# Tuning a minibinder against a DUF1353 domain-containing protein

The starting design is a 72-residue, three-helix minibinder that lies against a largely hydrophobic face of its target, a DUF1353 domain-containing protein. All structures and outcomes here are computed, not measured.

Target sequence: MSRYTDLHGWWVETDTGFRTIKPIFWEVGRKGSRLWVIVPIGYDFDVSIPVWARWLFDPRDPRYLKAAALHDWLLDDEWERVTAGGIFNRALRADGVGVLRRLAMTLAVVLFRFG

Starting binder: MSESDKRFNKAFGKWVDENYRAFIKLLAEENGISEEEAKKLFDEKSLGPLNSFIYYVIARHPKFMEEQAALQ

Folding the sequences together gives this model.
Amino acid sequence: MSRYTDLHGWWVETDTGFRTIKPIFWEVGRKGSRLWVIVPIGYDFDVSIPVWARWLFDPRDPRYLKAAALHDWLLDDEWERVTAGGIFNRALRADGVGVLRRLAMTLAVVLFRFG
Amino acid sequence: MSESDKRFNKAFGKWVDENYRAFIKLLAEENGISEEEAKKLFDEKSLGPLNSFIYYVIARHPKFMEEQAALQ
């Protein structure tokens, strides 16, 4: 599990979304699992939430950005959707998102594919 | 933001909450523990219970969508 204490300073805004300027290191599952996902520097991502959900889930809320980058990366790396959704949920938890909000966000990304 | 989008979002949030509560009861029953202990088990770092919940909801998603379409 990664705990980046800063919500800013690892990303910049682009015309179409966001781009990493520092890598994201995420240890999947329990600490000590040694299964790491690394989102590289220079990776373009967005907050992939359905348009109808965006007024509820502010895509510019910095608490969501690391989870969004991680989730986009996992899908690009062809991870299974439910597993990627679970990792997304745990990344949101690590940045302080409450249980019901992160469940809703998780189900939105798993059930309503974004294009 | 359309009124249809706001209505759907509120319904989705309620549906997620209802399924979470129902799933916690099932998790508690299957593990022989209290619902409070099941909530802690669900929120542990392991992905097992969370993945099970996501599959639980996937099975129920078509009925939810059918019900929302009927309200149009």
């Amino acid at each position: 599990m990664s705990r980046y204490t800063d919500l800013h300073g690892w990303w910049v805004e682009t015309d179409t979304g966001f781009r990493t300027i520092k890598p994201i290191f995420w240890e999947v599952g329990r600490k000590g699992s040694r299964l790491w996902v690394i989102v590289p520097i220079g990776y373009d991502f967005d907050v992939s939430i359905p348009v109808w959900a965006r007024w509820l889930f502010d895509p510019r809320d910095p608490r969501y950005l690391k989870a969004a980058a991680l989730h986009d990366w996992l899908l690009d790396d062809e991870w299974e959707r439910v597993t990627a959704g679970g990792i997304f949920n745990r990344a949101l938890r690590a940045d302080g998102v409450g249980v019901l909000r992160r469940l809703a966000m998780t189900l939105a990304v798993v059930l309503f594919r974004f294009g | 933001m359309s009124e249809s989008d706001k209505r759907f979002n509120k319904a989705f949030g309620k549906w997620v909450d209802e399924n979470y509560r129902a799933f916690i009861k099932l998790l508690a029953e299957e593990n022989g523990i209290s619902e409070e202990e099941a909530k802690k088990l669900f929120d542990e770092k392991s992905l097992g219970p969370l993945n099970s919940f996501i599959y639980y909801v996937i099975a129920r998603h078509p009925k939810f969508m059918e019900e929302q379409a009927a309200l149009q």

Helix 1 covers target W52 and W55, and joins helix 3 along target L103 to F112. Helix 3 also reaches target V82 and G86, while the end of helix 2 and the following loop make polar contacts with target R90, R93 and R102.

## F12P and E44D

Binder F12 touches target W52, A104, L107 and F112; binder E44's backbone hydrogen-bonds to target R90 and R93. Is F12P with E44D worth making?

Probably not; binding is predicted to fall. The pose shifts, and although the aspartate pairs with target R30, the proline touches only target L56. Proline may distort helix 1, but neither mutation is tested alone.

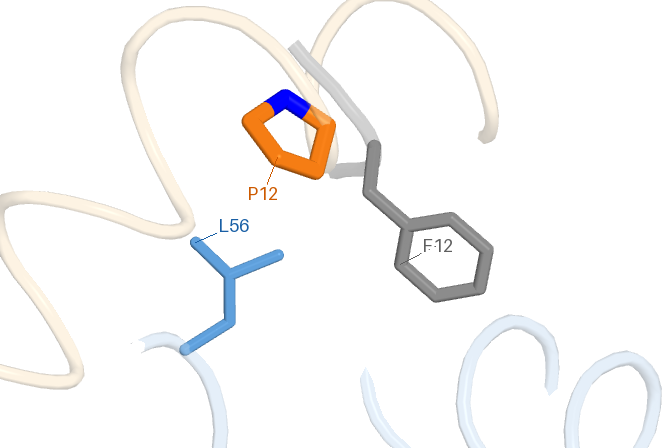
F12P by target L56, with the old binder overlaid on the new pose (old side chain gray, new orange, target blue). In every panel, a dashed line is a polar contact in that particular model; the discussion ignores those that don't recur across predictions.

## F8Y and F12W

Binder F8 and F12 both lean on target W52. How does a variant with F8Y and F12W bind?

About as well as the start, by prediction. Tyrosine keeps that contact; tryptophan adds target A108 and L111 and hydrogen-bonds to target A104's backbone. Contacts lost by the binder's loop may offset this.

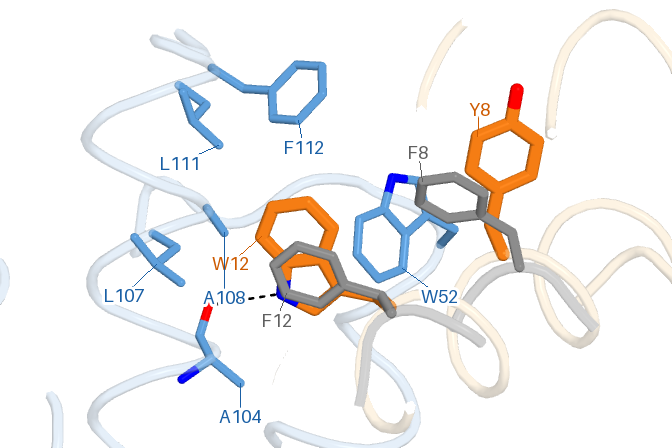
F8Y and F12W with target W52, A104 and L111.

## F8M and F53A

Binder F8 meets target W52, and binder F53 covers target L103 and L107. Would F8M with F53A bind more strongly or more weakly?

Far more weakly, the model predicts, and no reliable pose emerges. Removing two aromatic rings plausibly undermines the interface or the binder's fold.

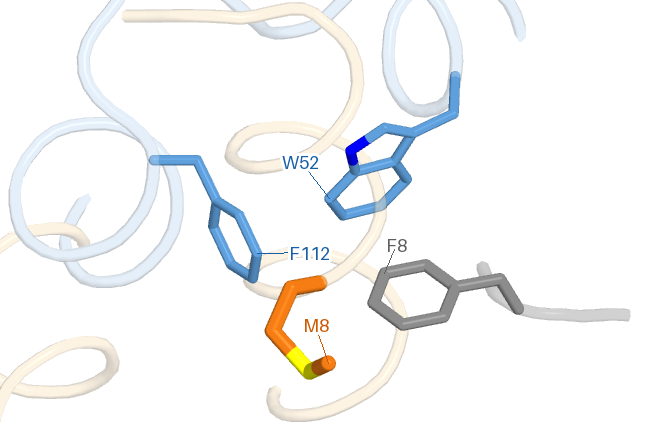
F8M overlaid on the earlier pose, by target W52 and F112.

## F8Y and N9W

Binder F8 touches target W52; binder N9 touches target W52 and W55. Do F8Y and N9W make a better binder?

No, it is predicted to be comparable. Tryptophan adds target A53, L56 and F57, but contacts elsewhere with target L111 and F112 disappear, perhaps cancelling the benefit.

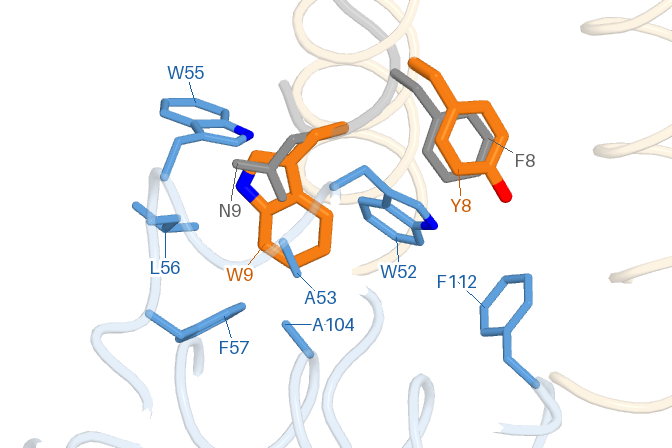
F8Y and N9W with target W52, W55, L56 and F57.

## N9M

Binder N9 holds a polar amide against target W52 and W55. What does N9M do to the bound state?

It is predicted to stabilise it, and this variant becomes the current lead. Methionine reaches the same five target residues as tryptophan did; its flexible, nonpolar chain may fit them with less disturbance.

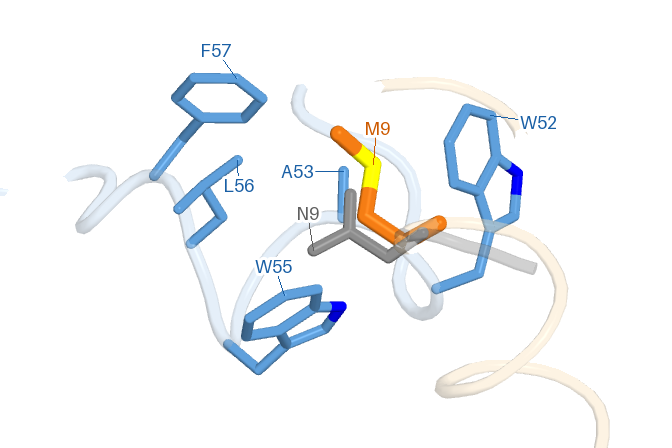
N9M with target W52, A53, W55, L56 and F57.

## L50H

Binder L50 rests against target G86, N89 and R90. Which binds more strongly, L50H or the current lead?

The current lead, by a wide predicted margin. Histidine hydrogen-bonds to target N89 but leaves target G86, and binder F42 loses its backbone bond to target R90. The rigid ring may fit poorly.

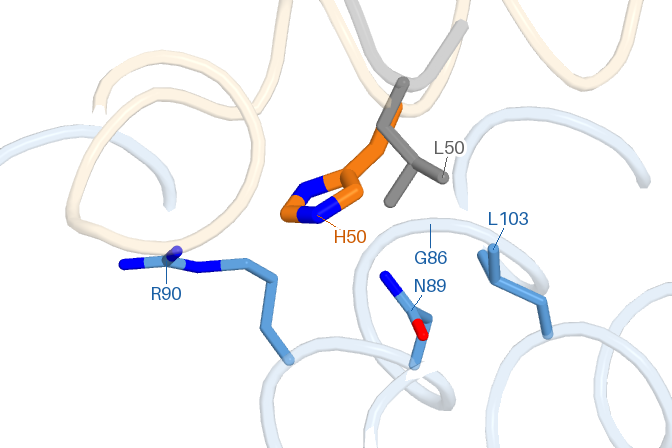
L50H with target G86, N89 and R90.

## L50Q

L50Q replaces the same leucine, beside target G86, N89 and R90, with an amide. Is it worthwhile?

Not for binding; no change is expected. Glutamine also bonds to target N89 and loses the same two contacts, so those losses alone cannot explain histidine's result. Shape may matter more than polarity.

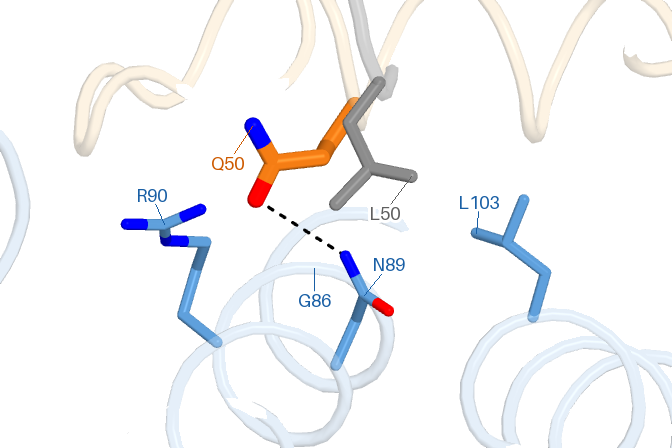
L50Q with target G86, N89 and R90.

## N51I

Binder N51 sits against target V82. How does N51I compare with the current lead?

It is predicted to bind more tightly and is carried forward. Isoleucine keeps the contact, and binder L47 gains target R90. A hydrocarbon side chain probably suits valine better than an amide does.

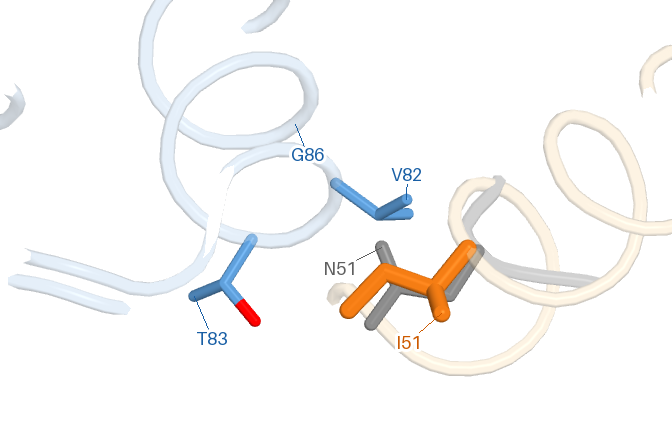
N51I with target V82, T83 and G86.

## F8R and W15Y

Binder F8 now touches target W52 and F112, and binder W15 touches target L111. Would F8R with W15Y be stronger or weaker?

Weaker, by prediction. Arginine retains only target W52, tyrosine finds no steady partner, and binder M9 loses contacts. Reduced hydrophobic cover is a likely cause, with either mutation possibly responsible.

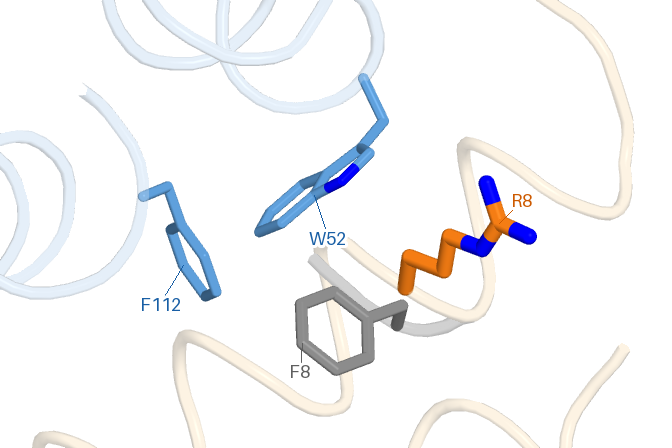
F8R with target W52 and F112.

## D5E

Binder D5 lies against target W52. Is D5E predicted to improve binding?

No, it looks comparable. Glutamate preserves both charge and contact, so the extra length seems to add little.

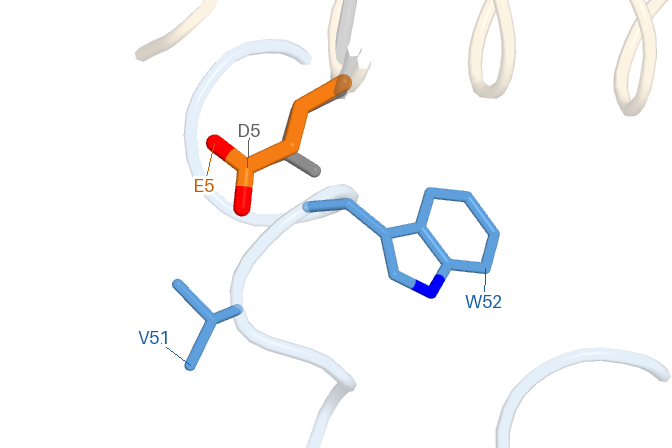
D5E with target V51 and W52.

## G13L and H61F

Binder G13 has no steady target contact, while binder H61 meets target L111 and F112. How do G13L and H61F affect the complex?

The model finds it stabilised, and both join the current lead. Leucine reaches target L56, and phenylalanine offers histidine's partners a less polar ring. Both plausibly improve hydrophobic packing, though their shares are unknown.

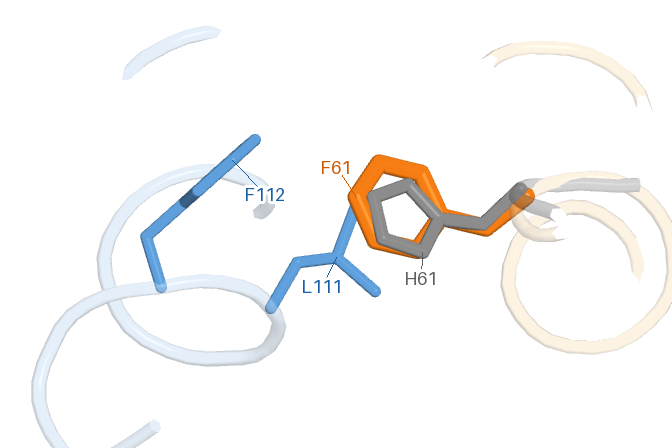
H61F with target L111 and F112.

## V16I and L50Y

Binder V16 touches target L103, A104 and L107; binder L50 touches target G86, N89 and R90. How does V16I with L50Y rank against the current lead?

The lead is predicted to bind far more strongly. Isoleucine loses target L103; tyrosine hydrogen-bonds to target R102 but leaves target G86. A ring may again be awkward here, though V16I could contribute.

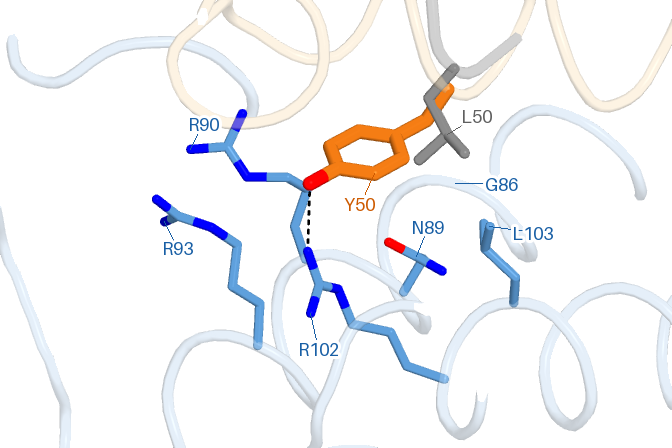
L50Y with target N89, R90 and R102.

## Y55R

Binder Y55 leans on target V82. Is Y55R worth adopting?

Not for binding, which is expected to stay about level. Arginine keeps that contact and forms a salt bridge with target E80, perhaps only repaying the cost of shedding water from the charges.

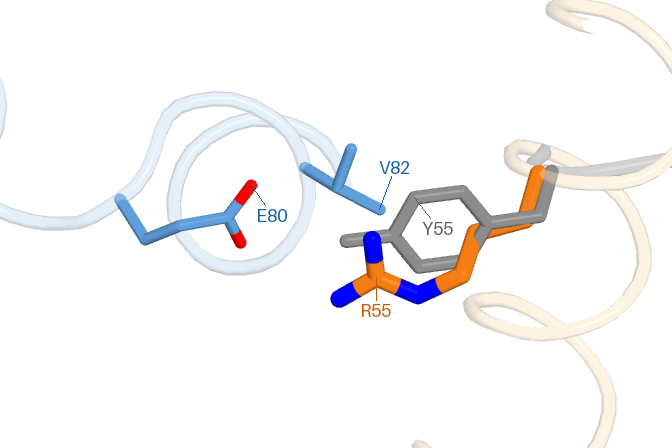
Y55R with target E80 and V82.

## S46L

In the binder's loop, S46 hydrogen-bonds through its backbone to target R90. How does the S46L variant bind?

Much more weakly than the current lead, the model predicts, with no dependable pose to inspect. The loop may need a small or polar residue to hold its shape.

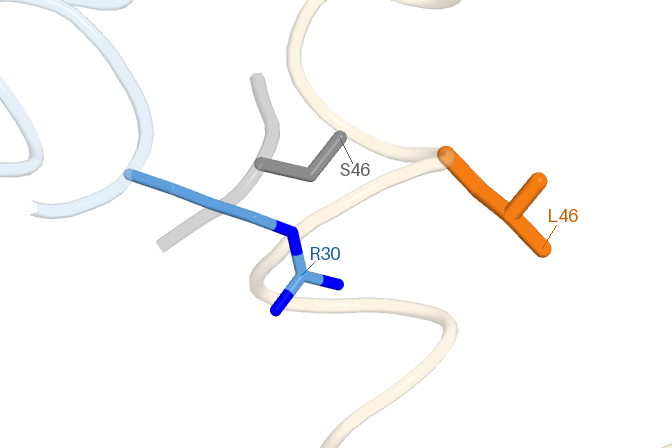
S46L overlaid on the earlier pose, by target R30.

## V57A

Binder V57 contacts target L107. Would V57A strengthen or weaken binding?

Neither; the prediction is comparable. Alanine still reaches target L107, suggesting that valine's extra bulk is dispensable.

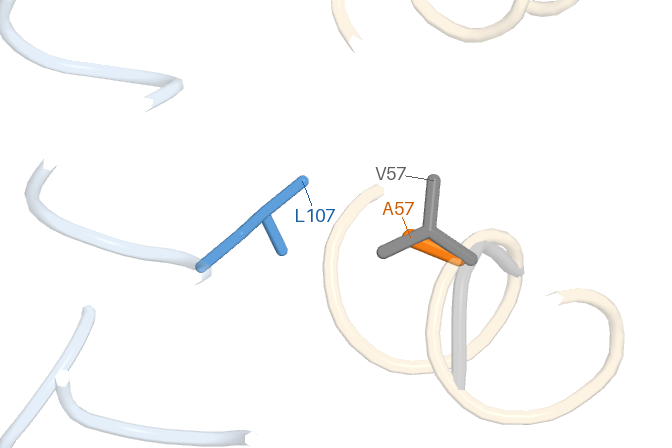
V57A with target L107.

## Y55N and V57F

Binder Y55 and V57 touch target V82 and L107, respectively. Is Y55N with V57F the better binder?

No, it is predicted to be worse. Asparagine only grazes target V82; the new phenylalanine meets target L107, which binder F53 loses. Lost packing, crowding or both could be responsible.

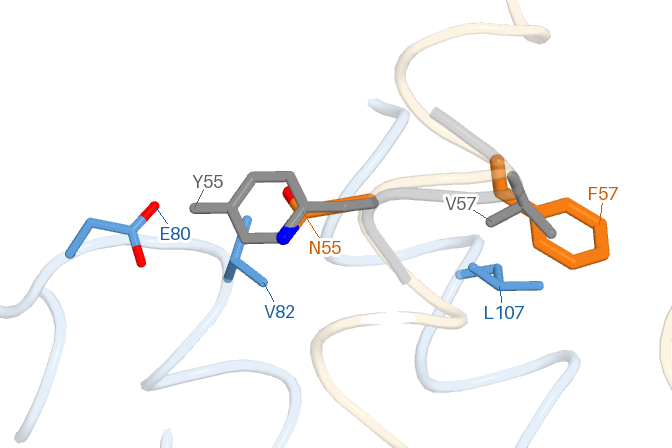
Y55N and V57F with target E80, V82 and L107.

## F61N

Binder F61 covers target L111 and F112. What is the impact of F61N on the bound state?

It is destabilised in the model. Asparagine makes no lasting target contact, suggesting that this patch favors a larger, nonpolar partner.

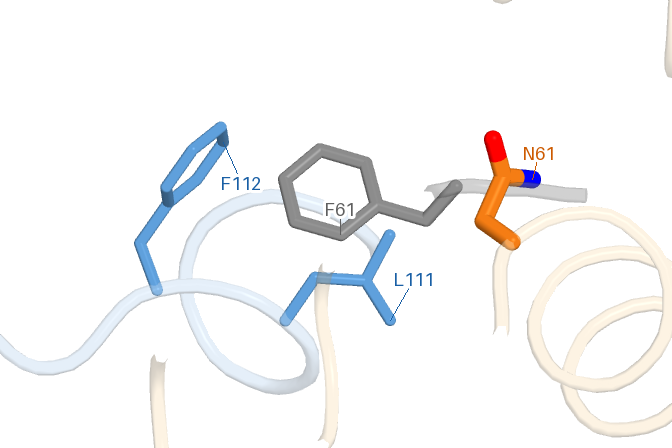
F61N with target L111 and F112.

## L50H on the updated lead

Binder L50 still touches target G86, N89 and R90, but its neighbour is now isoleucine. Which binds more strongly here, L50H or the current lead?

The lead is again predicted to be stronger. Histidine bonds to target N89, while binder F42 and E44 lose backbone bonds to target R90 and binder D43 gains one. Poor ring fit remains plausible.

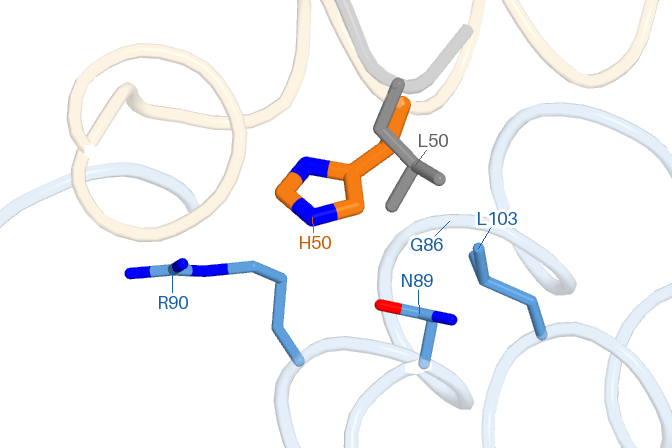
L50H with target G86, N89, R90 and L103.

## What this target wants

The best design carries N9M, G13L, N51I and H61F. Its interface is confidently modelled, and it is predicted to bind far better than the start.

Final binder: MSESDKRFMKAFLKWVDENYRAFIKLLAEENGISEEEAKKLFDEKSLGPLISFIYYVIARFPKFMEEQAALQ

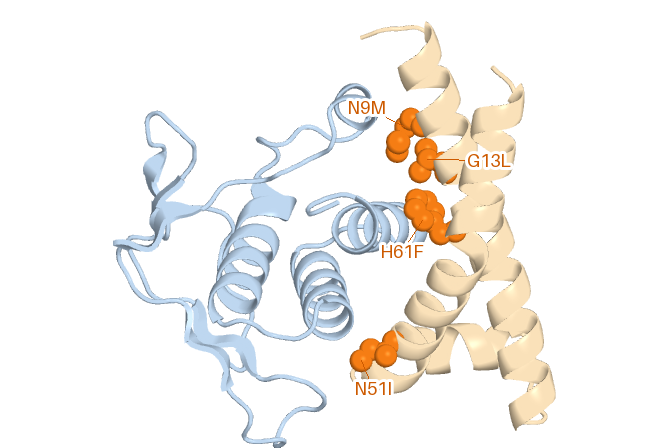
The final complex, with the target pale blue, the binder pale orange and the changed side chains as orange spheres.

The predictions favor extending hydrophobic cover: flexible methionine at binder position 9 against target W52 to F57, isoleucine at 51 against target V82, and leucine at 13 together with phenylalanine at 61, facing target L56 and L111/F112, respectively. These surround a retained nonpolar core of binder F8, F12, W15, V16, F53 and I54.

They also favor preserving binder residues 42 to 46, including the serine, where backbone bonds and D43's salt bridges engage the target's arginines. Binder position 50 accepts leucine or glutamine, while D5E, Y55R and V57A are tolerated without gain.

The predictions argue against rings at binder position 50, leucine at 46 and asparagine at 61. Less directly, paired mutations caution against proline in helix 1, stripping core aromatics, and shrinking 55 while enlarging 57. An added hydrogen bond or salt bridge is not enough to improve predicted binding; every gain here comes with nonpolar side chains meeting nonpolar target surface.